# Reading a Helical Binder's Surface Against a DUF6883 Domain

The target is a DUF6883 domain-containing protein from Cyanophyceae.

Target sequence: MKLPNFQNAFIDIQKLRDYSLNQNHSRGKHKARLFAAILDLQSADADILEEIIRNAINQEEAILGMQDQYGQRYTVDFEITRNQNTAPVRTTWIIRPDEDFPRLTSCFIVRKR

Starting binder sequence: DEEFESKSSLDIGYAAQQMFEEYRNILANYIQEYAEASPSKRKKVIEMIEDLHRDFIEELRKLLSQ

This is the structural model for those sequences.
Amino acid sequence: MKLPNFQNAFIDIQKLRDYSLNQNHSRGKHKARLFAAILDLQSADADILEEIIRNAINQEEAILGMQDQYGQRYTVDFEITRNQNTAPVRTTWIIRPDEDFPRLTSCFIVRKR
Amino acid sequence: DEEFESKSSLDIGYAAQQMFEEYRNILANYIQEYAEASPSKRKKVIEMIEDLHRDFIEELRKLLSQ
């Protein structure tokens, strides 16, 4: 199955820029370092990462995750290739009980098997 | 994952699971960097692993103080 209502997915681009790709963020710096070191994605590339994620959720299958009082969760894994480097990336999503669209909750590089 | 912090005791369990998953993946990447690093670069990678553990403990302390 694909991520439900992926066409209306919410991606907080400021969180991508200021957290996921920000090597100076106190909590996000380790994620950001891996994005920069492996895929050459920096804070200035947040718009590029958003577009990559939107294309991936359009093409890839979603894995159903835990459901609780906060909503239904999904995982979409895909590979990013930049400058001949390829890394697997995990995105996690939630659809809140009172909404019908997925919200990006995390984005990080995972280890290749 | 940071969107859903600090709502209830159930939030703490879920937040901890997300922290562990992210921590595990970052650590696995750093260990691979260590294994592939030259001897001169291995000290730097160890420092990054130490920093990761320190950050993880700090985040856990923040979660438990809510």
């Amino acid at each position: 199955m694909k991520l439900p209502n992926f066409q209306n997915a919410f991606i907080d681009i400021q969180k991508l820029r200021d957290y996921s790709l920000n090597q100076n963020h106190s909590r996000g710096k380790h994620k950001a370092r891996l994005f920069a070191a492996i895929l050459d994605l920096q804070s200035a590339d947040a718009d590029i990462l958003e577009e990559i994620i939107r294309n991936a959720i359009n093409q890839e299958e979603a894995i159903l995750g835990m459901q609780d009082q906060y909503g239904q969760r999904y995982t979409v894994d895909f590979e990013i290739t930049r400058n001949q480097n390829t890394a697997p990336v995990r995105t996690t999503w939630i659809i809140r009980p009172d909404e019908d669209f997925p919200r990006l909750t995390s984005c990080f590089i995972v280890r290749k098997r | 994952d940071e969107e859903f912090e600090s709502k209830s005791s159930l939030d703490i369990g879920y937040a901890a699971q997300q922290m562990f998953e992210e921590y595990r993946n970052i650590l696995a990447n750093y260990i691979q960097e260590y294994a592939e690093a030259s001897p001169s670069k291995r000290k730097k990678v160890i420092e990054m692993i130490e920093d990761l553990h320190r950050d993880f403990i700090e985040e856990l302390r923040k979660l438990l103080s809510q």

Every structure, contact and binding outcome described here was computed, and none was measured in the laboratory.

## 1. E5M

E5 sat in the loop that opens the binder and made no steady contact with the target. The replacement exchanged its negative charge for a flexible, nonpolar side chain. The candidate scored level with the parent sequence, which was kept. M5 made no steady contact either. A side chain that does not meet the target probably has little direct influence on predicted binding.

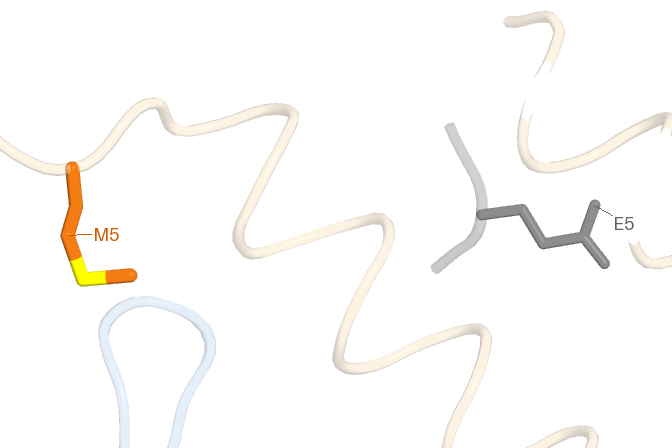
Close-up of E5M, with the old side chain in gray and the new one in orange; target residues are drawn in blue, but here none is close enough to appear. In every panel, a dashed line is a polar contact in that particular model; only those that persist from model to model count as bonds in the text.

## 2. D1N/Y30D

D1, the first loop residue, formed a salt bridge with the target's K31, paired with T105 backbone to backbone, and packed against S106. Y30, in helix 1, hydrogen-bonded to the target's H30 and packed against H30 and L34. This candidate was predicted to bind more weakly, so the parent sequence stayed. Its modelled placement was too uncertain for new contacts to be read. N1 has no charge to offer K31, and D30 has no aromatic ring; either loss could have contributed, and the pair cannot be separated.

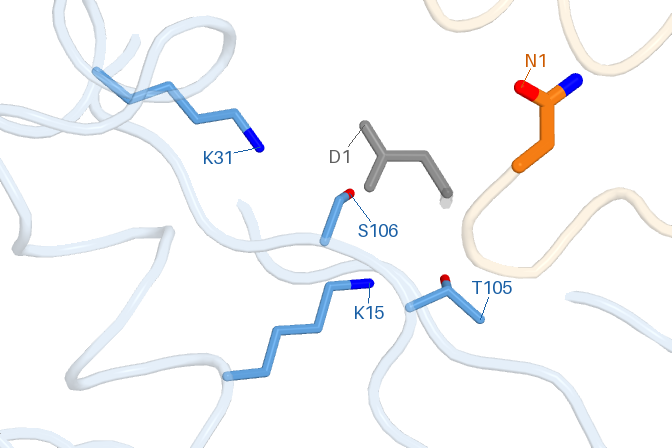
Close-up of D1N beside the target's K15, K31, T105 and S106.

## 3. E5R/K7I/S8Y/Y30N

Three replacements fell in or near the opening loop, where E5 and K7 had no steady target contact and S8 only grazed the target's Y70. The fourth removed Y30, with its hydrogen bond to H30 and its packing on H30 and L34. The candidate scored below the parent sequence and was not carried forward. No trustworthy pose emerged, so the new contacts are unknown. Loss of the aromatic ring at position 30 is a plausible contributor, but the other three replacements may also have mattered.

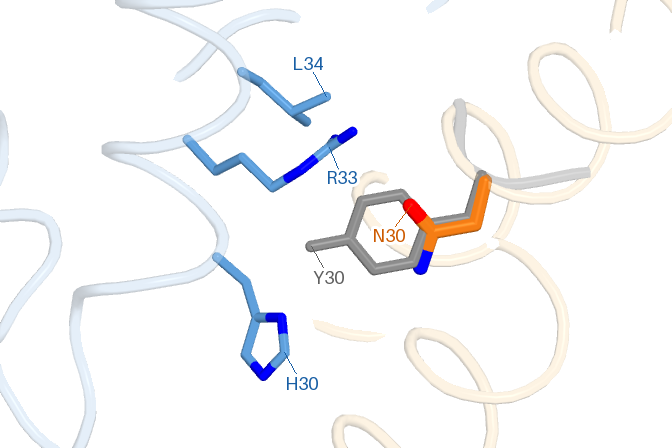
Close-up of Y30N beside the target's H30, R33 and L34.

## 4. E3W/E22K/L52S/E59Y

E3, in the loop, had slight contact with the target's K15 and T105. E22, in helix 1, formed a salt bridge with K31 and packed on F108. In helix 2, L52 packed on H30, while E59 paired with R27 through both charge and packing. Together, the four replacements were expected to reduce affinity, and the parent sequence remained in place. The predicted pose was again unreliable. Putting K22 near the target's K31 would set like charges against each other, a likely handicap, though its share of the result is unknown.

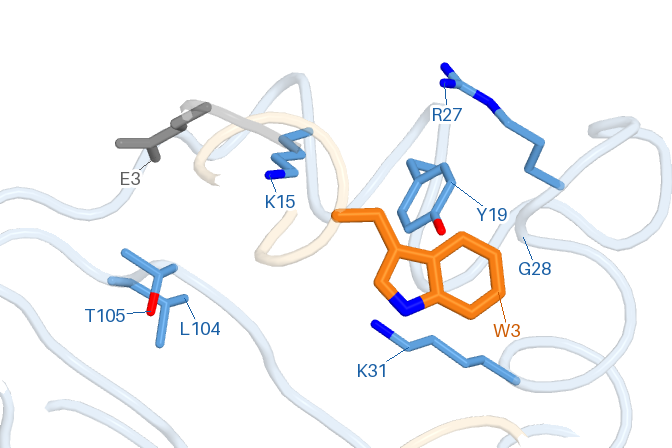
Close-up of E3W beside the target's K15, Y19, R27, G28, K31, L104 and T105.

## 5. L52R

L52 lay in helix 2 and packed its nonpolar side chain against the target's H30. Here it alone was replaced, by a long, positively charged residue. The outcome was a predicted loss, and the parent sequence was retained. The model gave no dependable view of R52's contacts. The surrounding target surface includes K29 and R33, so another positive charge was probably unwelcome there.

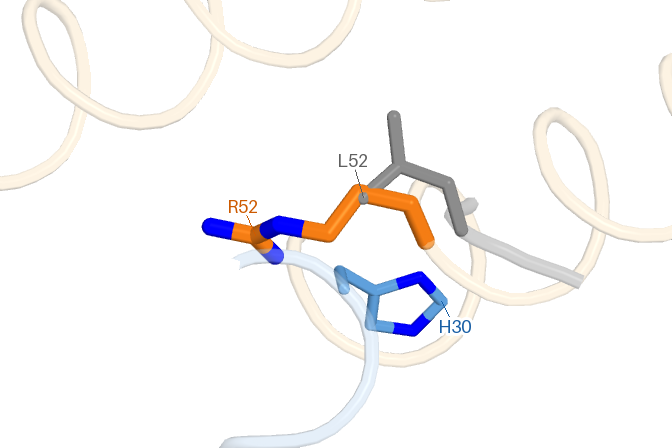
Close-up of L52R beside the target's H30.

## 6. E22Y

E22 faced the target from helix 1, with a salt bridge to K31 and packing on F108. Tyrosine replaced the charge with a large aromatic ring. Predicted binding was essentially unchanged, and the parent sequence was kept. Y22 packed on both K31 and F108. Elsewhere, S8 now packed on Y70, and N25's side chain hydrogen-bonded to the backbone of I109; against that, D1 lost its packing on S106, Y14 its packing on R73, and E21 its salt bridge with R90. The aromatic packing may have offset the missing charge pair.

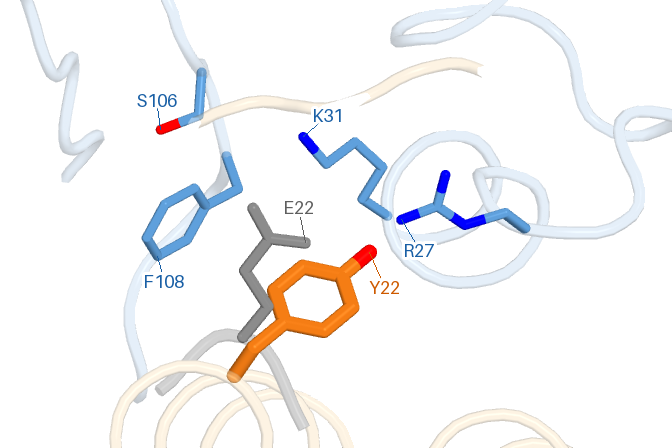
Close-up of E22Y beside the target's R27, K31, S106 and F108.

## 7. F4Y

F4, in the opening loop, packed on the target's T105. The replacement kept the aromatic ring and added a hydroxyl group. The candidate came out on a par with the parent sequence, which stayed. Y4 had no steady target contact, so the original packing on T105 probably contributed little to predicted binding.

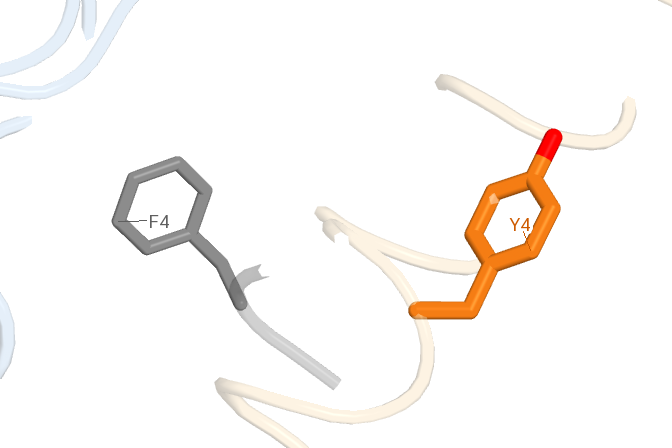
Close-up of F4Y, with no target residue close enough to be drawn.

## 8. E3N

E3 had only marginal contact with the target's K15 and T105. Asparagine is shorter and uncharged. No meaningful difference in affinity was predicted, and the parent sequence remained. N3 lost even the marginal contacts, and D1 no longer packed on S106, while Y30 gained a hydrogen bond to the target's R33. E3's weak contacts were probably dispensable.

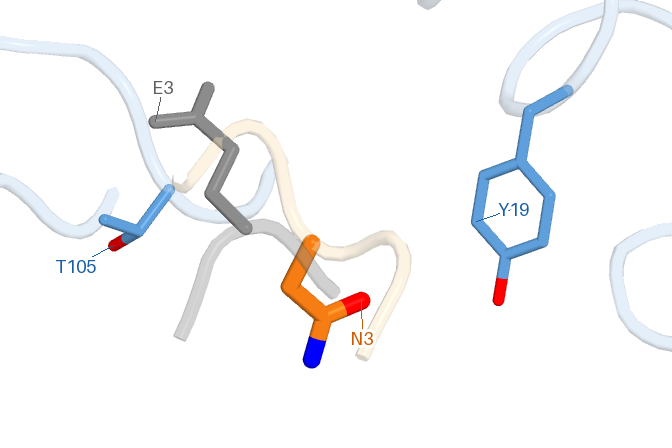
Close-up of E3N beside the target's Y19 and T105.

## 9. L10Y/E22D

L10, near the start of helix 1, had no steady target contact. E22, further along the same helix, held its salt bridge with K31 and packed on F108. One replacement introduced an aromatic ring; the other kept the negative charge on a shorter side chain. This candidate was predicted to bind much more tightly, and both replacements were carried forward in a new parent sequence.

The modelled pose shifted. Y10 packed on the target's Y70. D22 kept the K31 salt bridge, packed on K31, and hydrogen-bonded to Y19 and S106, though it no longer packed on F108. Y14 also met Y70, through packing and a hydrogen bond from its own backbone, and Q17 hydrogen-bonded to D68. Packing was lost between D1 and S106, F4 and T105, and Y14 and M66. The aromatic contact at Y70 and the polar contacts around D22 both plausibly helped, but they arrived together.

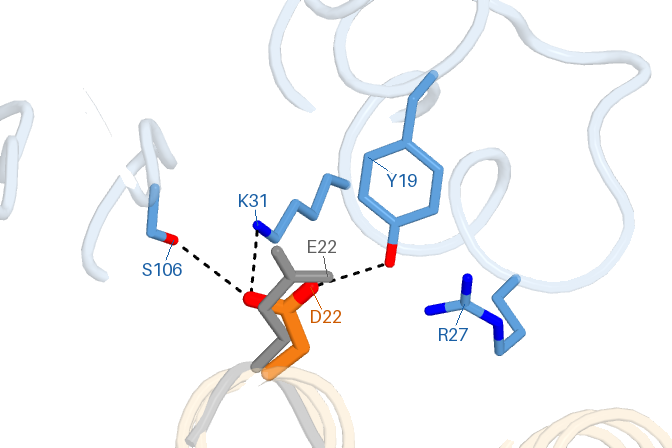
Close-up of E22D beside the target's Y19, R27, K31 and S106.

## 10. E59D

In the new parent sequence, E59 in helix 2 hydrogen-bonded to the target's S26 and packed on R27. Aspartate kept the negative charge but shortened the side chain. The change was expected to enhance affinity, and D59 entered the parent sequence. It retained both earlier contacts and added a salt bridge with R27. Because this was the only replacement, the predicted gain can be assigned to it, with the added charge pairing as the likely reason.

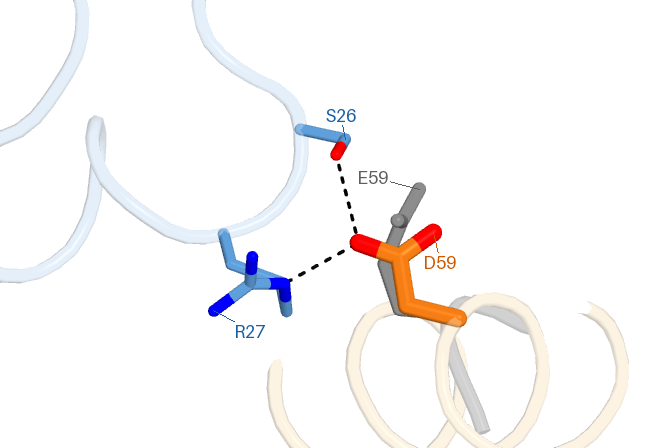
Close-up of E59D beside the target's S26 and R27.

## 11. Y14F/Q17P/Q18E/N25A

All four replacements fell in helix 1. Y14 packed on the target's Y70 and bonded to it through its own backbone. Q17 hydrogen-bonded to D68 and R73 and packed on Y70, Q18 packed on T105, and N25 packed on F108. The result was a large predicted loss, and the parent sequence was kept.

F14 packed on Y70 and I94 but lost the backbone hydrogen bond, while P17 lost all steady target contact. E18 and A25 kept their packing. D22 gained a salt bridge with R27 and N29 packed on L34, but E21's salt bridge with R73 and D59's hydrogen bond to S26 disappeared. Proline tends to disrupt helices and cannot replace glutamine's polar side chain, making Q17P a strong suspect, though not a proven one.

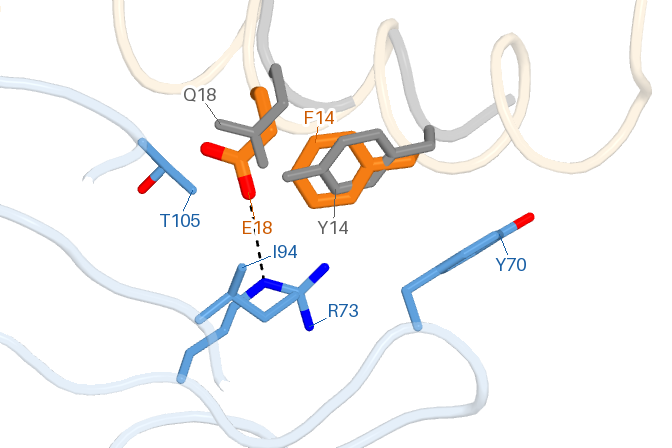
Close-up of Y14F and Q18E beside the target's Y70, R73, I94 and T105.

## 12. I26Y/E33Q

I26 packed on the target's H30 and K31 from helix 1. One face further along, E33 formed a salt bridge with R33 and packed on R111. The candidate scored far below the parent sequence and was set aside. Its placement could not be modelled with confidence, so the fate of these contacts is unclear. Q33 is neutral and cannot form a salt bridge with R33, which may explain part of the loss; the effect of the bulkier Y26 cannot be separated from it.

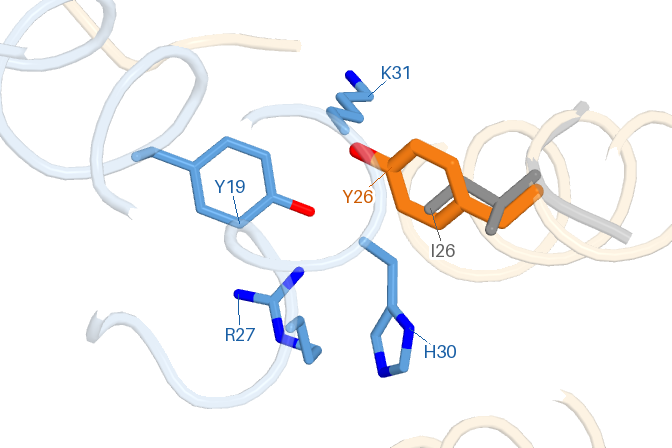
Close-up of I26Y beside the target's Y19, R27, H30 and K31.

## 13. Y10I/Y14I/N25A/N29W

Y10 packed on the target's Y70, and Y14 both packed on it and bonded to it through its backbone. N25 packed on F108. N29's side chain hydrogen-bonded to the backbone of I109 and R111, and also packed on R111. With all four replaced, the candidate was predicted to bind much more weakly, and the parent sequence stayed.

I10 still packed on Y70, I14 packed on Y70 and R96, and A25 kept F108. W29 packed widely, on L34, I38, I109, V110 and R111, with a hydrogen bond from its backbone to R111. New polar contacts linked D11 to R96, Q18 to K15 and E21 to T92, while E21 lost R73 and Q32 lost K112 and R113. The contact changes do not fully account for so large a loss; the missing tyrosine rings and asparagine side chain are possible factors.

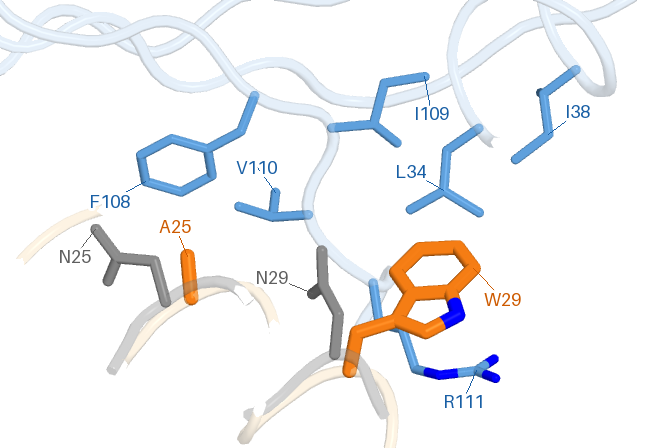
Close-up of N29W and N25A beside the target's L34, I38, F108, I109, V110 and R111.

## 14. Y14F/I26M/Q32V/D51E

In helix 1, Y14 packed on and bonded to the target's Y70, I26 packed on H30 and K31, and Q32 packed on R111, K112 and R113. D51, in helix 2, only brushed H30. Replacing all four brought a predicted gain, and the whole set was carried forward.

F14 kept the backbone hydrogen bond to Y70 and packed on both Y70 and I94. M26 added F108 to its earlier contacts, and V32 kept R111 and R113 but lost K112. E51 packed on K29 and H30 and formed a salt bridge with K29. E33 gained a salt bridge with R111, while E21 lost one with R73. The longer, negatively charged E51 probably suited the basic K29, but the gain belongs to the group.

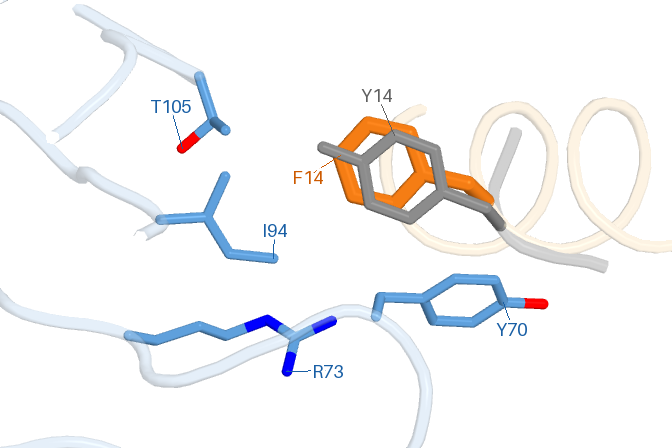
Close-up of Y14F beside the target's Y70, R73, I94 and T105.

## 15. Q18M/Y30H/E36Q/M48P

Q18 packed on the target's T105. Y30 now packed on and hydrogen-bonded to both H30 and R33, and E36 formed a salt bridge with R111. M48, in helix 2, lightly touched H30 and R33. This combination was expected to reduce affinity, and the parent sequence was retained.

M18 kept its packing. The binder's new H30 kept only a hydrogen bond to the target's H30. Q36 exchanged its salt bridge for a side-chain hydrogen bond to K112's backbone, and P48 still grazed H30. F14 gained R96 but lost its backbone bond to Y70; Q17 lost its bonds to D68 and R73. E21 regained its salt bridge with R73, and D22 packed on Y19. Fewer contacts at position 30 and the lost charge at position 36 may both have counted.

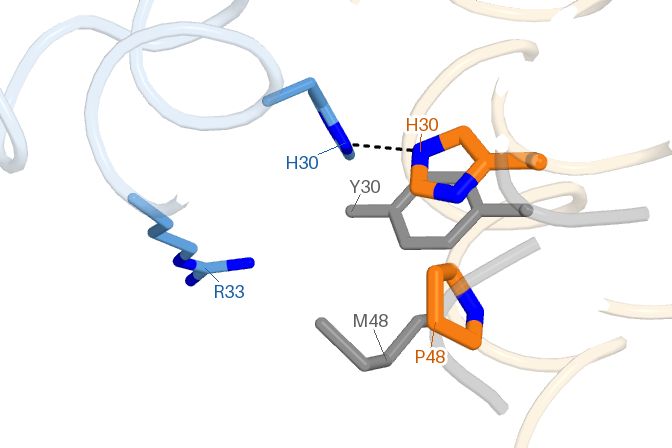
Close-up of Y30H and M48P beside the target's H30 and R33.

## 16. Y10I/N29Y/E36Q/D59E

Y10 packed on the target's Y70, N29's side chain bonded to the backbone of I109 and R111 while packing on R111, and E36 paired with R111 by charge. At the other end of the interface, D59 held S26 by a hydrogen bond and R27 by packing and a salt bridge. A large drop in affinity was predicted, leaving the parent sequence unchanged.

I10 barely reached Y70. Y29 packed on L34, I109, V110 and R111 but lost both hydrogen bonds. Q36 hydrogen-bonded to R111, while E59 kept S26 and R27 without the salt bridge. M26 exchanged F108 for L34, Y30 lost its packing on H30 and its bond to R33, and E51 gained a salt bridge with R33. Several polar and charged pairings weakened together, a likely but indivisible cause.

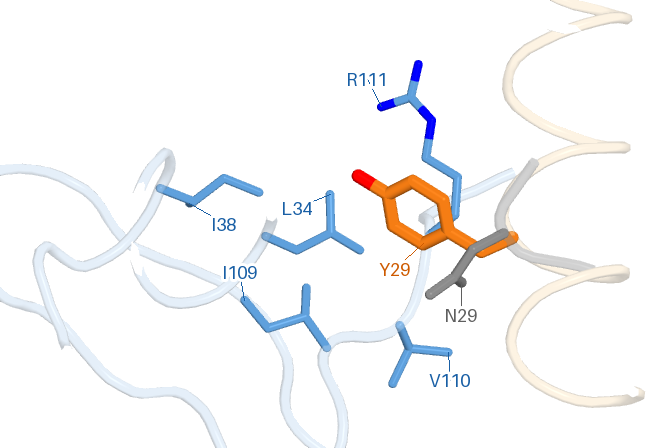
Close-up of N29Y beside the target's L34, I38, I109, V110 and R111.

## 17. G13A/F14Y/D22Y/E33Q

G13 lightly touched the target's Y70, and F14 packed on Y70 and I94 with a backbone bond to Y70. D22 joined K31 by charge and packing and hydrogen-bonded to Y19 and S106. E33 formed salt bridges with R33 and R111 and packed on R111. The candidate scored far below the parent sequence and was not adopted.

The pose moved. A13 had no steady contact, Y14 packed on M66 and R73 instead, Y22 packed on K31 and F108, and Q33 barely met L34. Q17 lost D68, Y70 and R73, although E3 gained packing on Y19 and S106 and a salt bridge with K31. Removing two negative charges from a basic surface probably hurt, though the shift prevents a clean assignment.

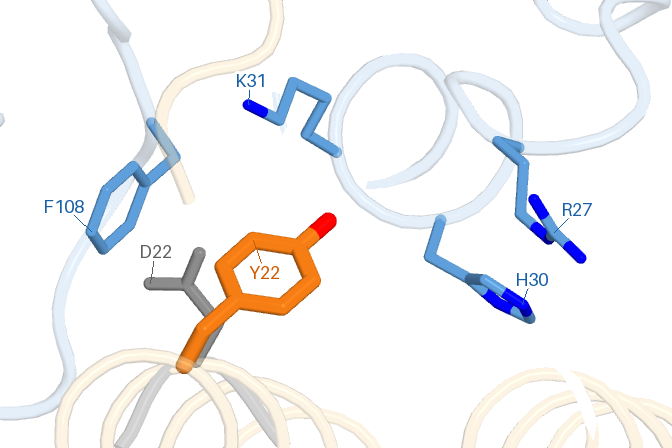
Close-up of D22Y beside the target's R27, H30, K31 and F108.

## 18. E2N/S6A/D11R/N25A

E2 and S6, in the loop, and D11, in helix 1, had no steady target contact. N25 packed on the target's F108. The four replacements left predicted affinity about where it was, and the parent sequence was kept. N2, A6 and R11 remained without steady contacts, while A25 still packed on F108. Alanine's small nonpolar side chain was apparently sufficient at that point.

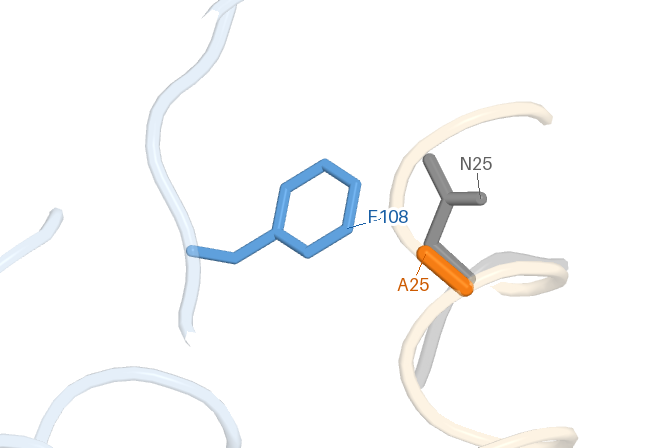
Close-up of N25A beside the target's F108.

## 19. Y30W/M48F

Y30 packed on and hydrogen-bonded to the target's H30 and R33, and M48 lightly touched the same two residues. Both replacements introduced large aromatic side chains. The candidate was predicted to bind more weakly, so the parent sequence stood. W30 kept the hydrogen bond to H30 and the packing on R33, but not the other two interactions. F48 only grazed H30, and E51 lost its packing there. Tryptophan's greater bulk may have fitted less well, though F48 could also have contributed.

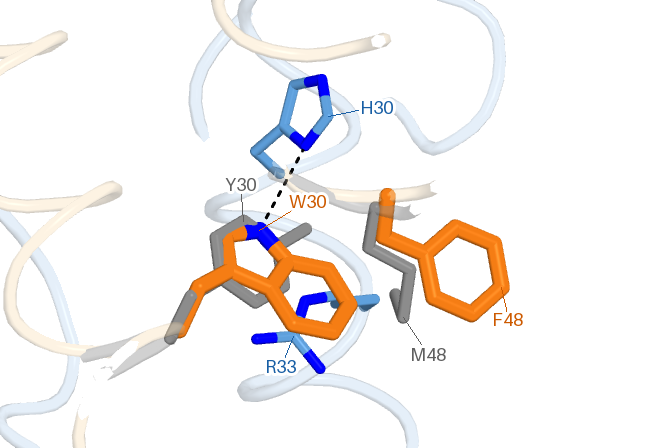
Close-up of Y30W and M48F beside the target's H30 and R33.

## The best design

The best design was the candidate from the fourteenth trial. Relative to the starting binder it carried L10Y/Y14F/E22D/I26M/Q32V/D51E/E59D, and it was predicted to bind far more tightly.

Final binder sequence: DEEFESKSSYDIGFAAQQMFEDYRNMLANYIVEYAEASPSKRKKVIEMIEELHRDFIEDLRKLLSQ

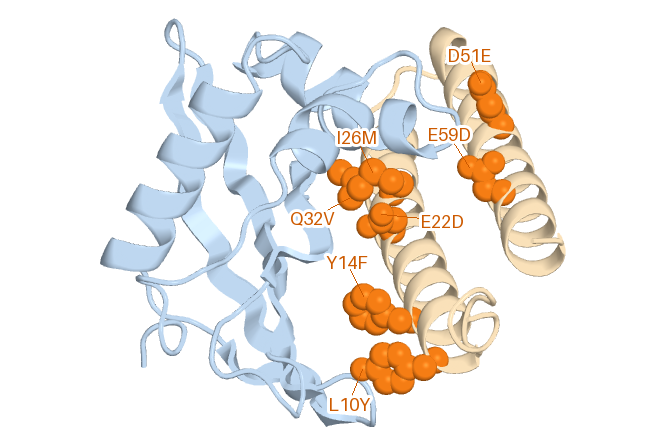
The whole final complex, with the target in pale blue, the binder in pale orange, and the side chains that differ from the start shown as orange spheres.

## What this target wants from a binder

The predictions favor a binder whose first helix carries most of the interface and whose second helix adds negative charge. Near the start of helix 1, an aromatic residue at position 10 suits the target's Y70; both candidates with isoleucine there fell far behind, though always with other changes. Phenylalanine at 14 belongs to the best design, but its own effect was never isolated. Glutamine at 17 offers polar contacts to D68 and R73, and proline is best avoided there.

At position 22, aspartate appears well matched to K31, Y19 and S106. Tyrosine alone matched glutamate in the starting sequence, so charge is not an absolute requirement, but lysine risks repulsion. Position 26 favors a flexible nonpolar side chain, with methionine in the best design. Position 25 tolerates alanine.

Asparagine at 29 and tyrosine at 30 look worth keeping: every candidate that changed either scored lower, always alongside other replacements. The same caution applies to glutamate at 33 and 36, which answers R33 and R111. Valine at 32 is compatible with the neighboring basic residues, but its separate value is unknown.

In helix 2, a nonpolar residue at 52 suits H30, and arginine there was unfavorable on its own. Acidic residues at 51, 55 and 59 face K29 and R27; aspartate at 59 has the clearest support, having improved the prediction alone. By contrast, positions 3, 4 and 5 in the opening loop tolerated single replacements and offer less leverage.

Overall, the predictions favor placing acidic side chains against the target's basic surface, keeping aromatic contact with Y70, and preserving polar partners. They advise against adding positive charge to the basic patch, or trading specific polar contacts for bulk alone.